Engineer: A leucine near the target's C-terminus sits where several binder side chains meet. The target is a hemerythrin-like domain-containing protein from Actinomycetes, and the binder is a nanobody.

Target: MSESQTAPNPLLDELKWVHGMLRRDLAACRRLAADAARGAPAGEIREGLSRLRSQGPLFQLRTNCLAFCRFVHHHHGLEDAAVFPRVRRTAPHLAAAVDRLEADHRVVSDLLDEVEAAAGDLTGDAAAQARARLAAALDTLADHLLEHLDYEEDVLGPVFLTW

Starting binder: QVQLQESGGGLVQAGGSLRLSCAASGSSDDLKLMGWYRQAPGKQRELVAAINVNGITFYANSVKGRFTISRDNAANTVYLQMNSLKPEDTAVYYCNVTKAIDDDDQDFYWGQGTQVTVSS

Co-folded model of the target and the binder:
């Protein structure tokens, strides 16, 4: 009898890798948005080079948030289309868990839309308000997404050990 | 048919340890996955830990670092070593086994459950 040992499992490894990336990227977006909401409003910088540098971080924040949202949508789309249907077929006792996971994806999708809207406004006339709105939207998204990722790993982890 | 025999539950003080065992018998070839779930009163049954035939393990976040799952493939037996037990670990613990039938079909077997009670 041996103690537990770890060997590669490609599906479980990929799930953990993707979810680790989502957690890391969300934390980075939240940190940058919080800093922007507390830091220099775009209207405070009027020197030429200083103005470009201030707008650069806001453009980077917008770009990072939009890329993050696209990635989450894509990841959830693959799970909805390919992973969850297979779980329902091969592990029917998990149907209620899959129902919750799909409902979570719909909630997260709405929250991503709010993040996208606030990020889109970062370069507009109401940029100071957009920075605060974005930070709040990311905090709300984090509350739901991080709990969803933890739950999904507990549901799918054992399933992927049989695939 | 796979029959599951669980043992090792009981009452323990917080900080203590228990070791659960579950032996599979009958038509117990092709056991892809063996594991433990638990259900506290008023809660849904939840994963604790699982281990496949190759020794790959998965743990719920709430038990990582405290619980260790292992299996003896020759004996078709799965073990759960539970250390640093907390009152929150109080639940009925169920052995679960996944048996391959063919390429895409699987059967799932559950034990009767064993009570673990952790007092403060």
């Amino acid at each position: 009898m041996s103690e537990s040992q770890t060997a590669p499992n490609p599906l479980l490894d990929e799930l953990k890798w993707v979810h680790g990336m989502l957690r890391r990227d969300l934390a980075a977006c939240r940190r940058l948005a919080a800093d922007a909401a507390r830091g220099a409003p775009a209207g405070e910088i009027r020197e030429g080079l200083s103005r470009l540098r201030s707008q650069g971080p806001l453009f980077q924040l917008r770009t990072n948030c939009l890329a993050f949202c696209r990635f989450v949508h894509h990841h959830h789309g693959l799970e909805d289309a390919a992973v969850f249907p297979r779980v329902r077929r091969t592990a029917p006792h998990l149907a209620a868990a899959v129902d919750r996971l799909e409902a979570d994806h719909r909630v997260v999708s709405d929250l991503l839309d709010e993040v996208e809207a606030a990020a889109g406004d970062l370069t507009g006339d109401a940029a100071a308000q957009a920075r605060a709105r974005l930070a709040a939207a990311l905090d709300t998204l984090a509350d739901h997404l991080l709990e969803h990722l933890d739950y999904e790993e507990d549901v799918l982890g054992p399933v992927f050990l049989t695939w | 048919q796979v029959q599951l025999q669980e043992s090792g539950g009981g009452l323990v003080q917080a900080g203590g340890s228990l070791r659960l065992s579950c032996a599979a018998s009958g038509s117990s070839d092709d056991l892809k996955l063996m594991g433990w779930y638990r259900q506290a009163p008023g809660k849904q049954r939840e994963l604790v830990a699982a281990i496949n035939v190759n020794g790959i393990t998965f743990y719920a976040n709430s038990v990582k670092g405290r619980f260790t799952i292992s299996r003896d493939n020759a004996a078709n037996t799965v073990y759960l070593q539970m250390n640093s037990l907390k009152p929150e670990d109080t639940a009925v613990y169920y052995c679960n086994v996944t048996k391959a039938i063919d390429d895409d079909d699987q059967d799932f077997y559950w034990g009767q459950g064993t009570q673990v009670t952790v007092s403060s």

Analyst: That is target Leu161, in a helical patch with Pro158 and Thr162. Numbering runs sequentially along each chain, without an antibody scheme. All structures and binding effects here are computed predictions, not laboratory measurements.

Engineer: In CDR2, binder Ile56 rests against that leucine. What does Ile56→Tyr do?

Analyst: The mutant is a poorer predicted binder. Tyrosine keeps target Leu161 and also reaches Ala7, Pro8 and Asn9, so the contacts don't explain the loss.

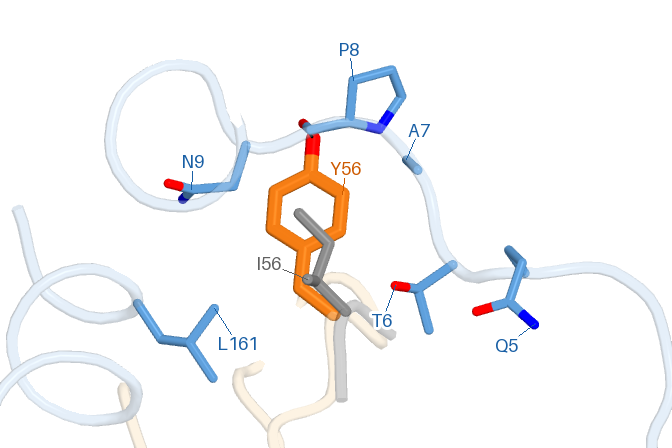
Ile56→Tyr beside target Ala7, Pro8, Asn9 and Leu161, with the old side chain gray, the new one orange and the target blue. In every panel, a dashed line is a polar contact in that particular model; only those that persist from model to model count as bonds in the text.

Engineer: Binder Gly55 has no steady contact, and Thr98 only grazes target Thr162. What about Gly55→Ser + Thr98→Ser?

Analyst: A large predicted loss, with no reliable placement of the binder. CDR2 may need glycine's backbone freedom, but neither swap is isolated.

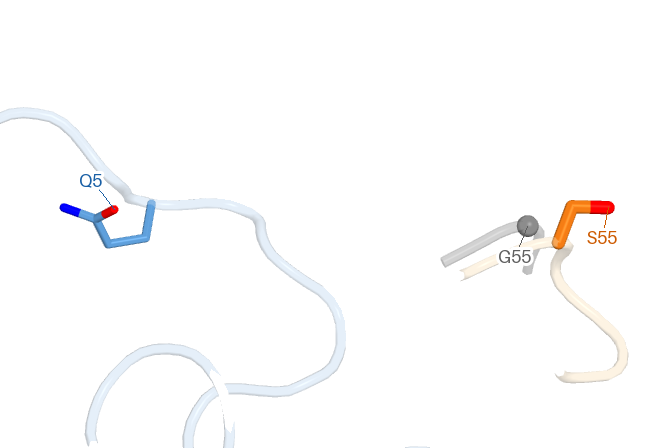
Gly55→Ser near target Gln5.

Engineer: In CDR1, Leu33 lies against target Pro158, Leu161 and Thr162. How does Leu33→Arg fare?

Analyst: The modelled interface deteriorates sharply, and the pose becomes uncertain. A long, charged side chain probably suits this largely nonpolar patch badly.

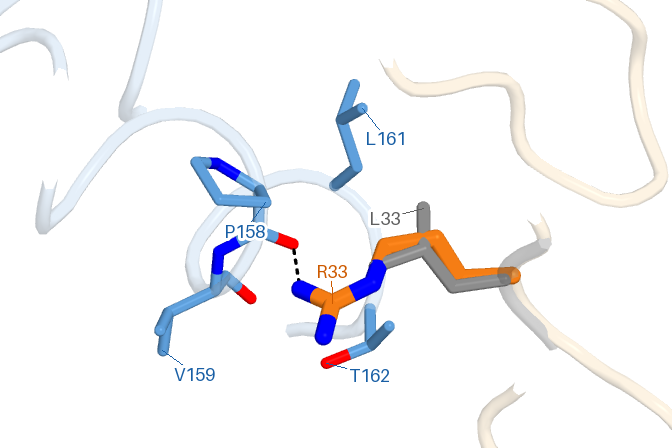
Leu33→Arg beside target Pro158, Leu161 and Thr162.

Engineer: Asp105 in CDR3 makes no steady target contact. And Asp105→Ile?

Analyst: It outperforms the start in silico and becomes the baseline, the design that further swaps build on. Isoleucine has no steady contact either, but binder Gln106 gains a hydrogen bond to target Thr162. Removing a charge from this acidic loop may let it settle differently.

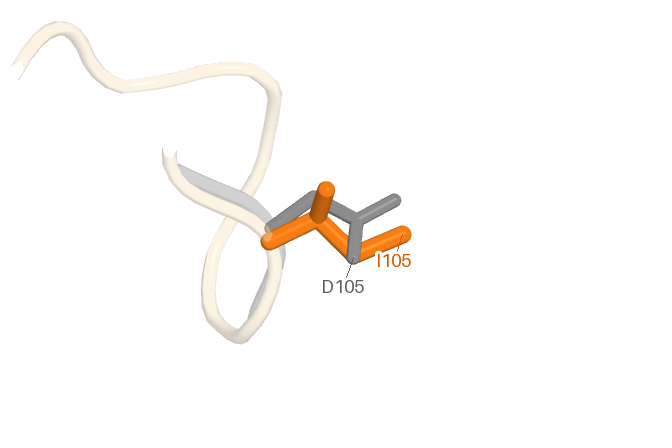
Asp105→Ile, with no target residue close enough to draw.

Engineer: Ala100, in the same loop, also lacks a steady partner. What comes of Ala100→Lys?

Analyst: A much poorer predicted binder. Lysine finds no lasting contact, and the bond from binder Gln106 to target Thr162 disappears, suggesting that its bulk or charge rearranges CDR3.

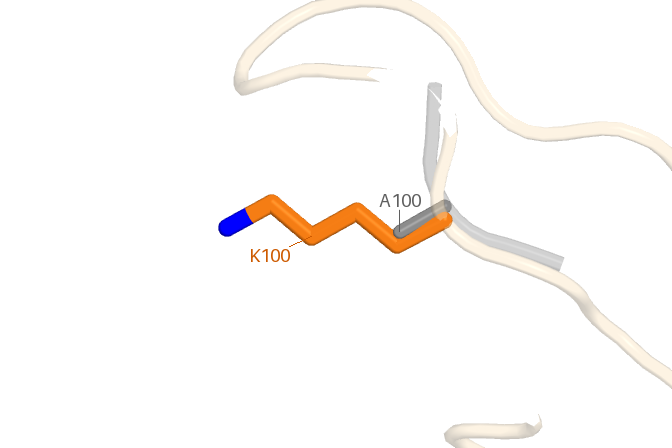
Ala100→Lys, with no target residue within drawing range.

Engineer: Back at binder Leu33, on target Pro158, Leu161 and Thr162, what does Leu33→Met give?

Analyst: A predicted loss. Methionine keeps Leu161 and Thr162 but lets go of Pro158. Leucine's branched shape seems to matter along with its nonpolar character.

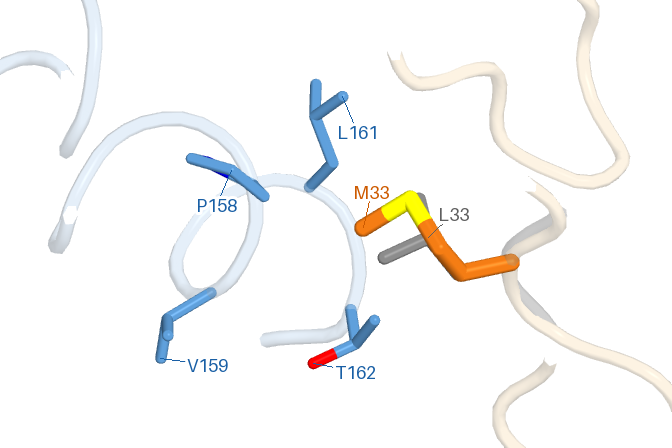
Leu33→Met beside target Pro158, Leu161 and Thr162.

Engineer: Binder Thr57 just brushes target Leu161. How about Thr57→Ile?

Analyst: It underperforms in silico. Isoleucine brushes the same residue, so the contacts offer no explanation.

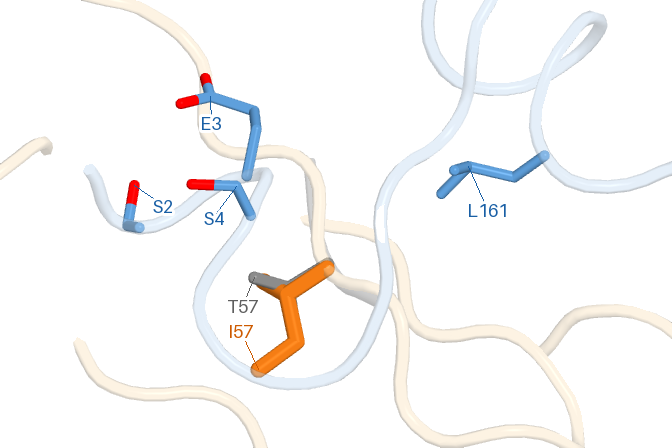
Thr57→Ile near target Ser2, Glu3, Ser4 and Leu161.

Engineer: Binder Phe58 sits against target Leu12, Lys16, Glu153, Asp154, Gly157 and Pro158. What happens with Phe58→Gly?

Analyst: The modelled interface deteriorates severely, leaving no dependable pose. The ring probably bridges these helical stretches, using the room over target Gly157, and a binder glycine has nothing to fill that space with.

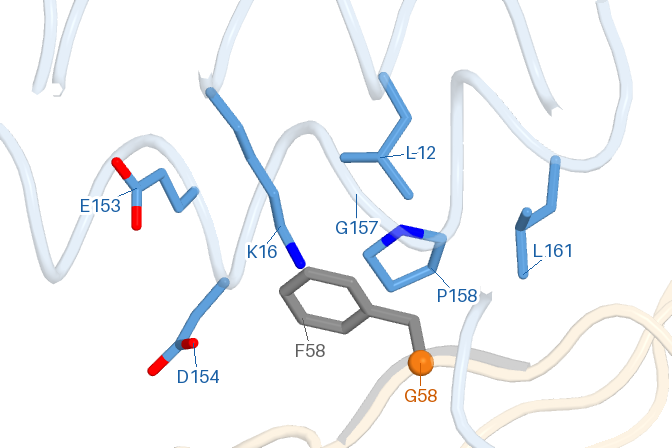
Phe58→Gly laid onto the earlier pose, amid target Leu12, Lys16, Glu153, Asp154, Gly157 and Pro158.

Engineer: Binder Lys32 touches target Thr162 and hydrogen-bonds to its backbone, while binder Ile56 now meets target Ala7 and Leu161. What of Lys32→Asp + Ile56→Gln?

Analyst: Predicted binding is about level, so the baseline stays. Aspartate touches Thr162 without the bond, and glutamine only skims target Ala7, Pro8, Asn9 and Leu161. The swaps could both be neutral, or they could cancel.

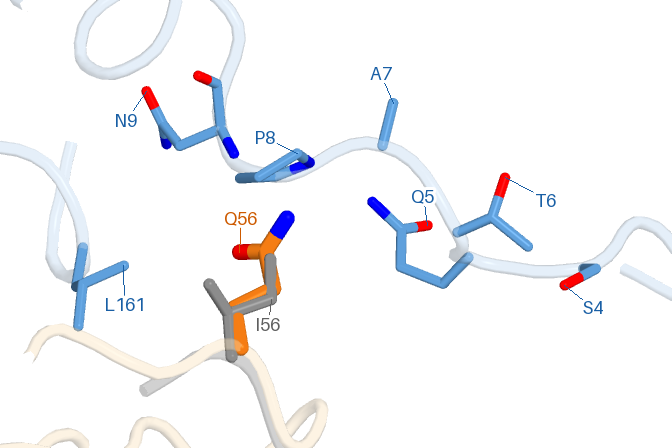
Ile56→Gln near target Ala7, Pro8, Asn9 and Leu161.

Engineer: Take Leu33→Tyr + Thr57→Asn, where the leucine covers the target's Pro158 patch and the threonine grazes its Leu161.

Analyst: That mutant underperforms badly in silico and has no trustworthy pose. Tyrosine may be too bulky for the patch, though asparagine could contribute.

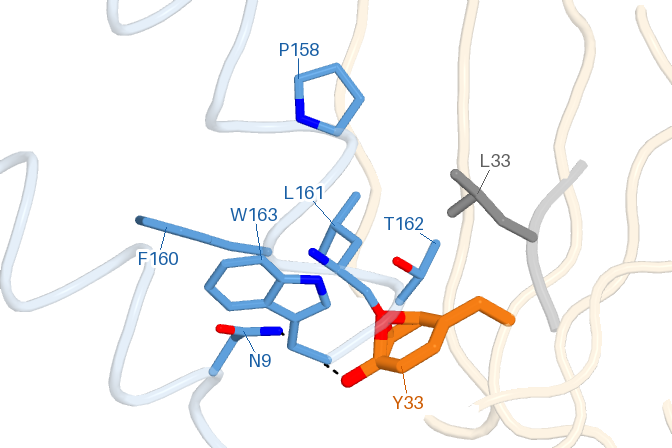
Leu33→Tyr beside target Pro158, Leu161, Thr162 and Trp163.

Engineer: Binder Ile56 contacts target Ala7 and Leu161, and binder Asp104 forms a salt bridge with target Arg89. What follows from Ile56→Leu + Asp104→Tyr?

Analyst: A large predicted loss, with the binder's position unresolved. Tyrosine cannot keep the salt bridge, which is a plausible cause, but the altered branching at 56 comes with it.

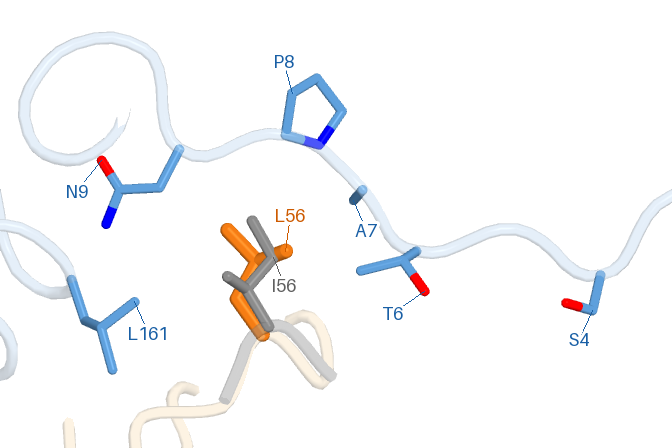
Ile56→Leu near target Ala7, Pro8, Asn9 and Leu161.

Engineer: And Leu33→Ala, shortening the side chain that meets target Pro158, Leu161 and Thr162?

Analyst: The modelled interface deteriorates. Alanine scarcely reaches Thr162, although binder Phe58 picks up target Leu161. With the other swaps at 33, this suggests the patch favors leucine's particular size and shape.

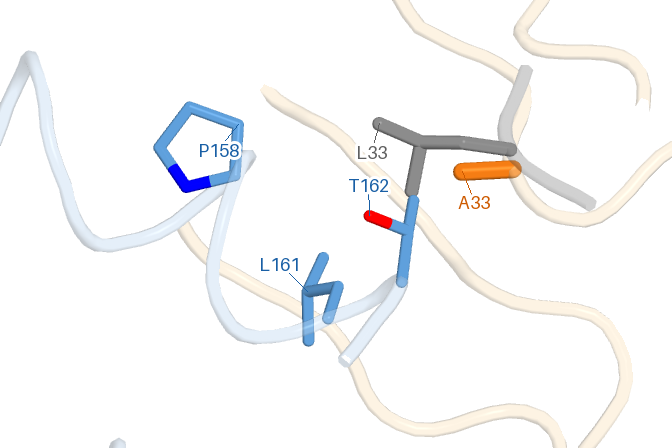
Leu33→Ala beside target Pro158, Leu161 and Thr162.

Engineer: Binder Asn52 leans on target Leu161 and hydrogen-bonds to its backbone, while binder Thr57 brushes it. What does Asn52→Arg + Thr57→Val do?

Analyst: It makes a far poorer predicted binder, without a settled pose. Arginine is probably too long to reproduce asparagine's backbone bond, though its effect isn't separated from valine's.

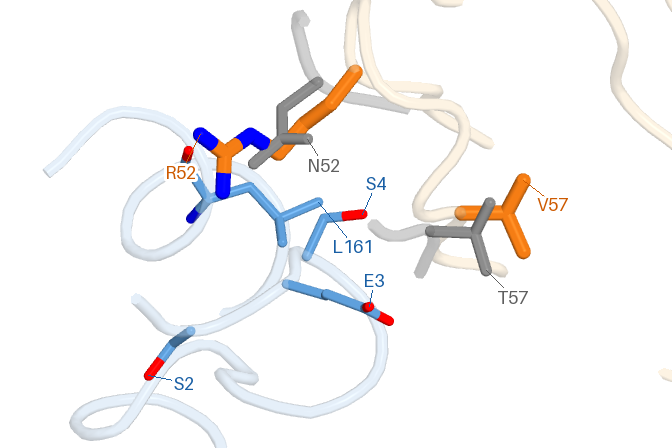
Asn52→Arg + Thr57→Val near target Ser2, Glu3, Ser4 and Leu161.

Engineer: What about Ile56→Gln + Thr57→Ile? The old isoleucine touches target Ala7 and Leu161, and the threonine grazes the latter.

Analyst: The modelled interface improves, and both swaps join Ile105 in the baseline. Gln56 lies against target Ala7 and Asn9, hydrogen-bonding to Asn9 and the backbone of Pro8. Ile57 skims target Thr6, Leu12 and Leu161. Since Ile57 alone is a loss, glutamine helps in this setting, probably by pairing its amide with the target's loop. It makes no such bonds alongside binder Asp32 and Thr57, so context appears to matter.

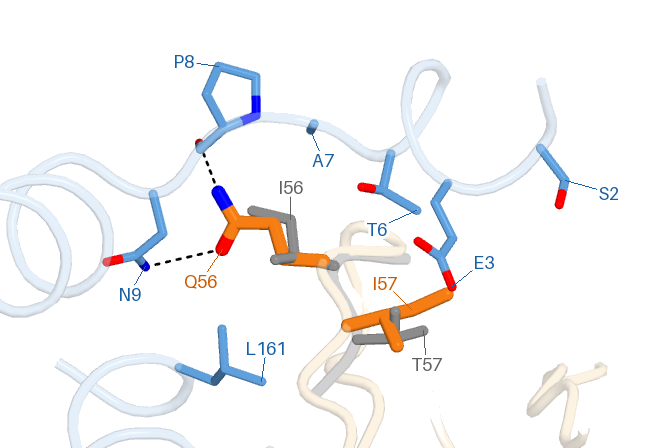
Ile56→Gln + Thr57→Ile beside target Thr6, Ala7, Pro8, Asn9 and Leu161.

Engineer: Binder Asn52 still holds the backbone of target Leu161, and binder Asn54 just reaches target Ala7. How does Asn52→Met + Asn54→Ile compare?

Analyst: It underperforms heavily in silico, and no convincing pose emerges. Methionine lacks asparagine's hydrogen-bonding amide. Both mutants at 52 point toward that bond mattering, but each carries another swap.

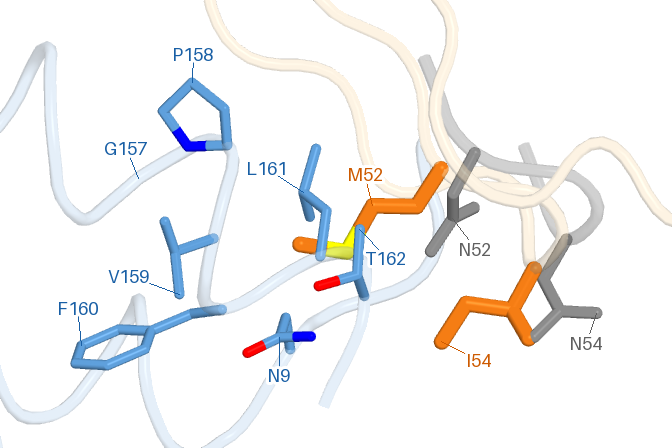
Asn52→Met + Asn54→Ile laid onto the earlier pose, near target Asn9, Pro158, Leu161 and Thr162.

Engineer: In CDR3, Ile105 lightly touches target Arg89 and Thr90, and Phe108 rests on target His93. What about Ile105→Val + Phe108→Pro?

Analyst: A predicted gain, and both enter the baseline. Val105 meets target Pro92, Pro108 keeps target His93, and binder Gln106 now nestles against target Thr162. Proline may stiffen the loop in a useful shape, but neither swap can take the credit alone.

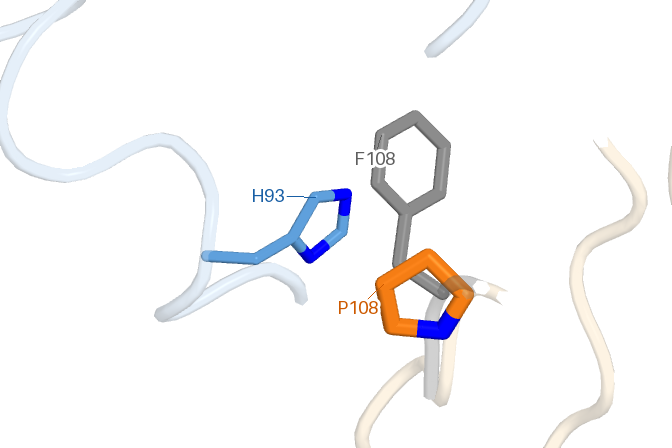
Phe108→Pro beside target His93.

Engineer: Binder Ile57 now sits against target Thr6. And Ile57→Val?

Analyst: Predicted binding is essentially unchanged, so the baseline keeps isoleucine. Valine gives up Thr6 and grazes target Leu12 and Leu161, suggesting that the Thr6 contact adds little.

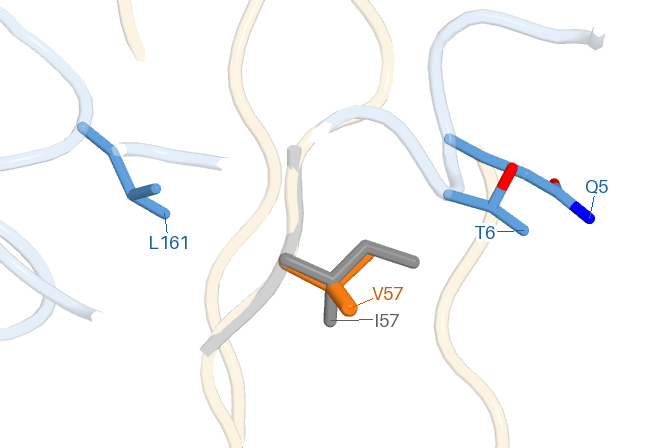
Ile57→Val near target Gln5, Thr6 and Leu161.

Engineer: Which design comes out best overall?

Analyst: The one carrying Ile56→Gln + Thr57→Ile + Asp105→Val + Phe108→Pro. It is a far better predicted binder than the start, with a confidently modelled interface.

Final binder: QVQLQESGGGLVQAGGSLRLSCAASGSSDDLKLMGWYRQAPGKQRELVAAINVNGQIFYANSVKGRFTISRDNAANTVYLQMNSLKPEDTAVYYCNVTKAIDDDVQDPYWGQGTQVTVSS

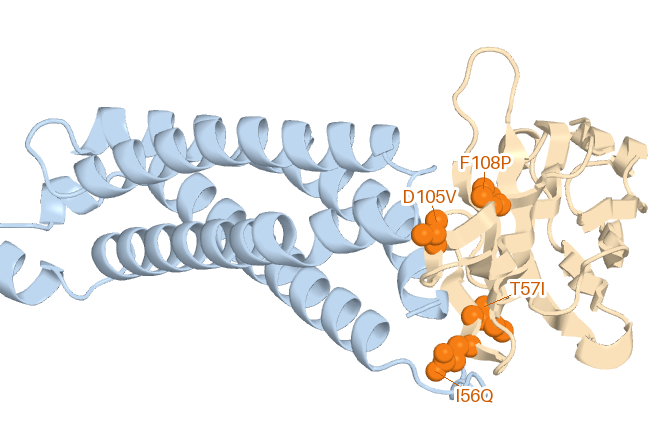
The whole final complex, with the target pale blue, the binder pale orange and side chains that differ from the start as orange spheres.

Engineer: So what does this target want from a binder?

Analyst: The predictions favor a closely fitted core around target Pro158 and Leu161. The binder supplies leucine at 33, an aromatic ring at 58 and, probably, asparagine at 52 for the backbone bond, with framework Leu47 and Ala50 alongside.

At the edges, they favor glutamine at 56 to bond with the target's N-terminal loop, accompanied by isoleucine or valine at 57. In CDR3, they favor Val105 together with Pro108 against target Pro92 and His93, while binder Gln106 bonds to target Thr162 and the backbone of Thr90.

They argue against changing leucine's shape or charge at 33, stripping the ring from 58, and placing tyrosine at 56 or lysine at 100. Replacing binder Asn52, Gly55 or Asp104 also looks risky, though that evidence comes only from paired swaps.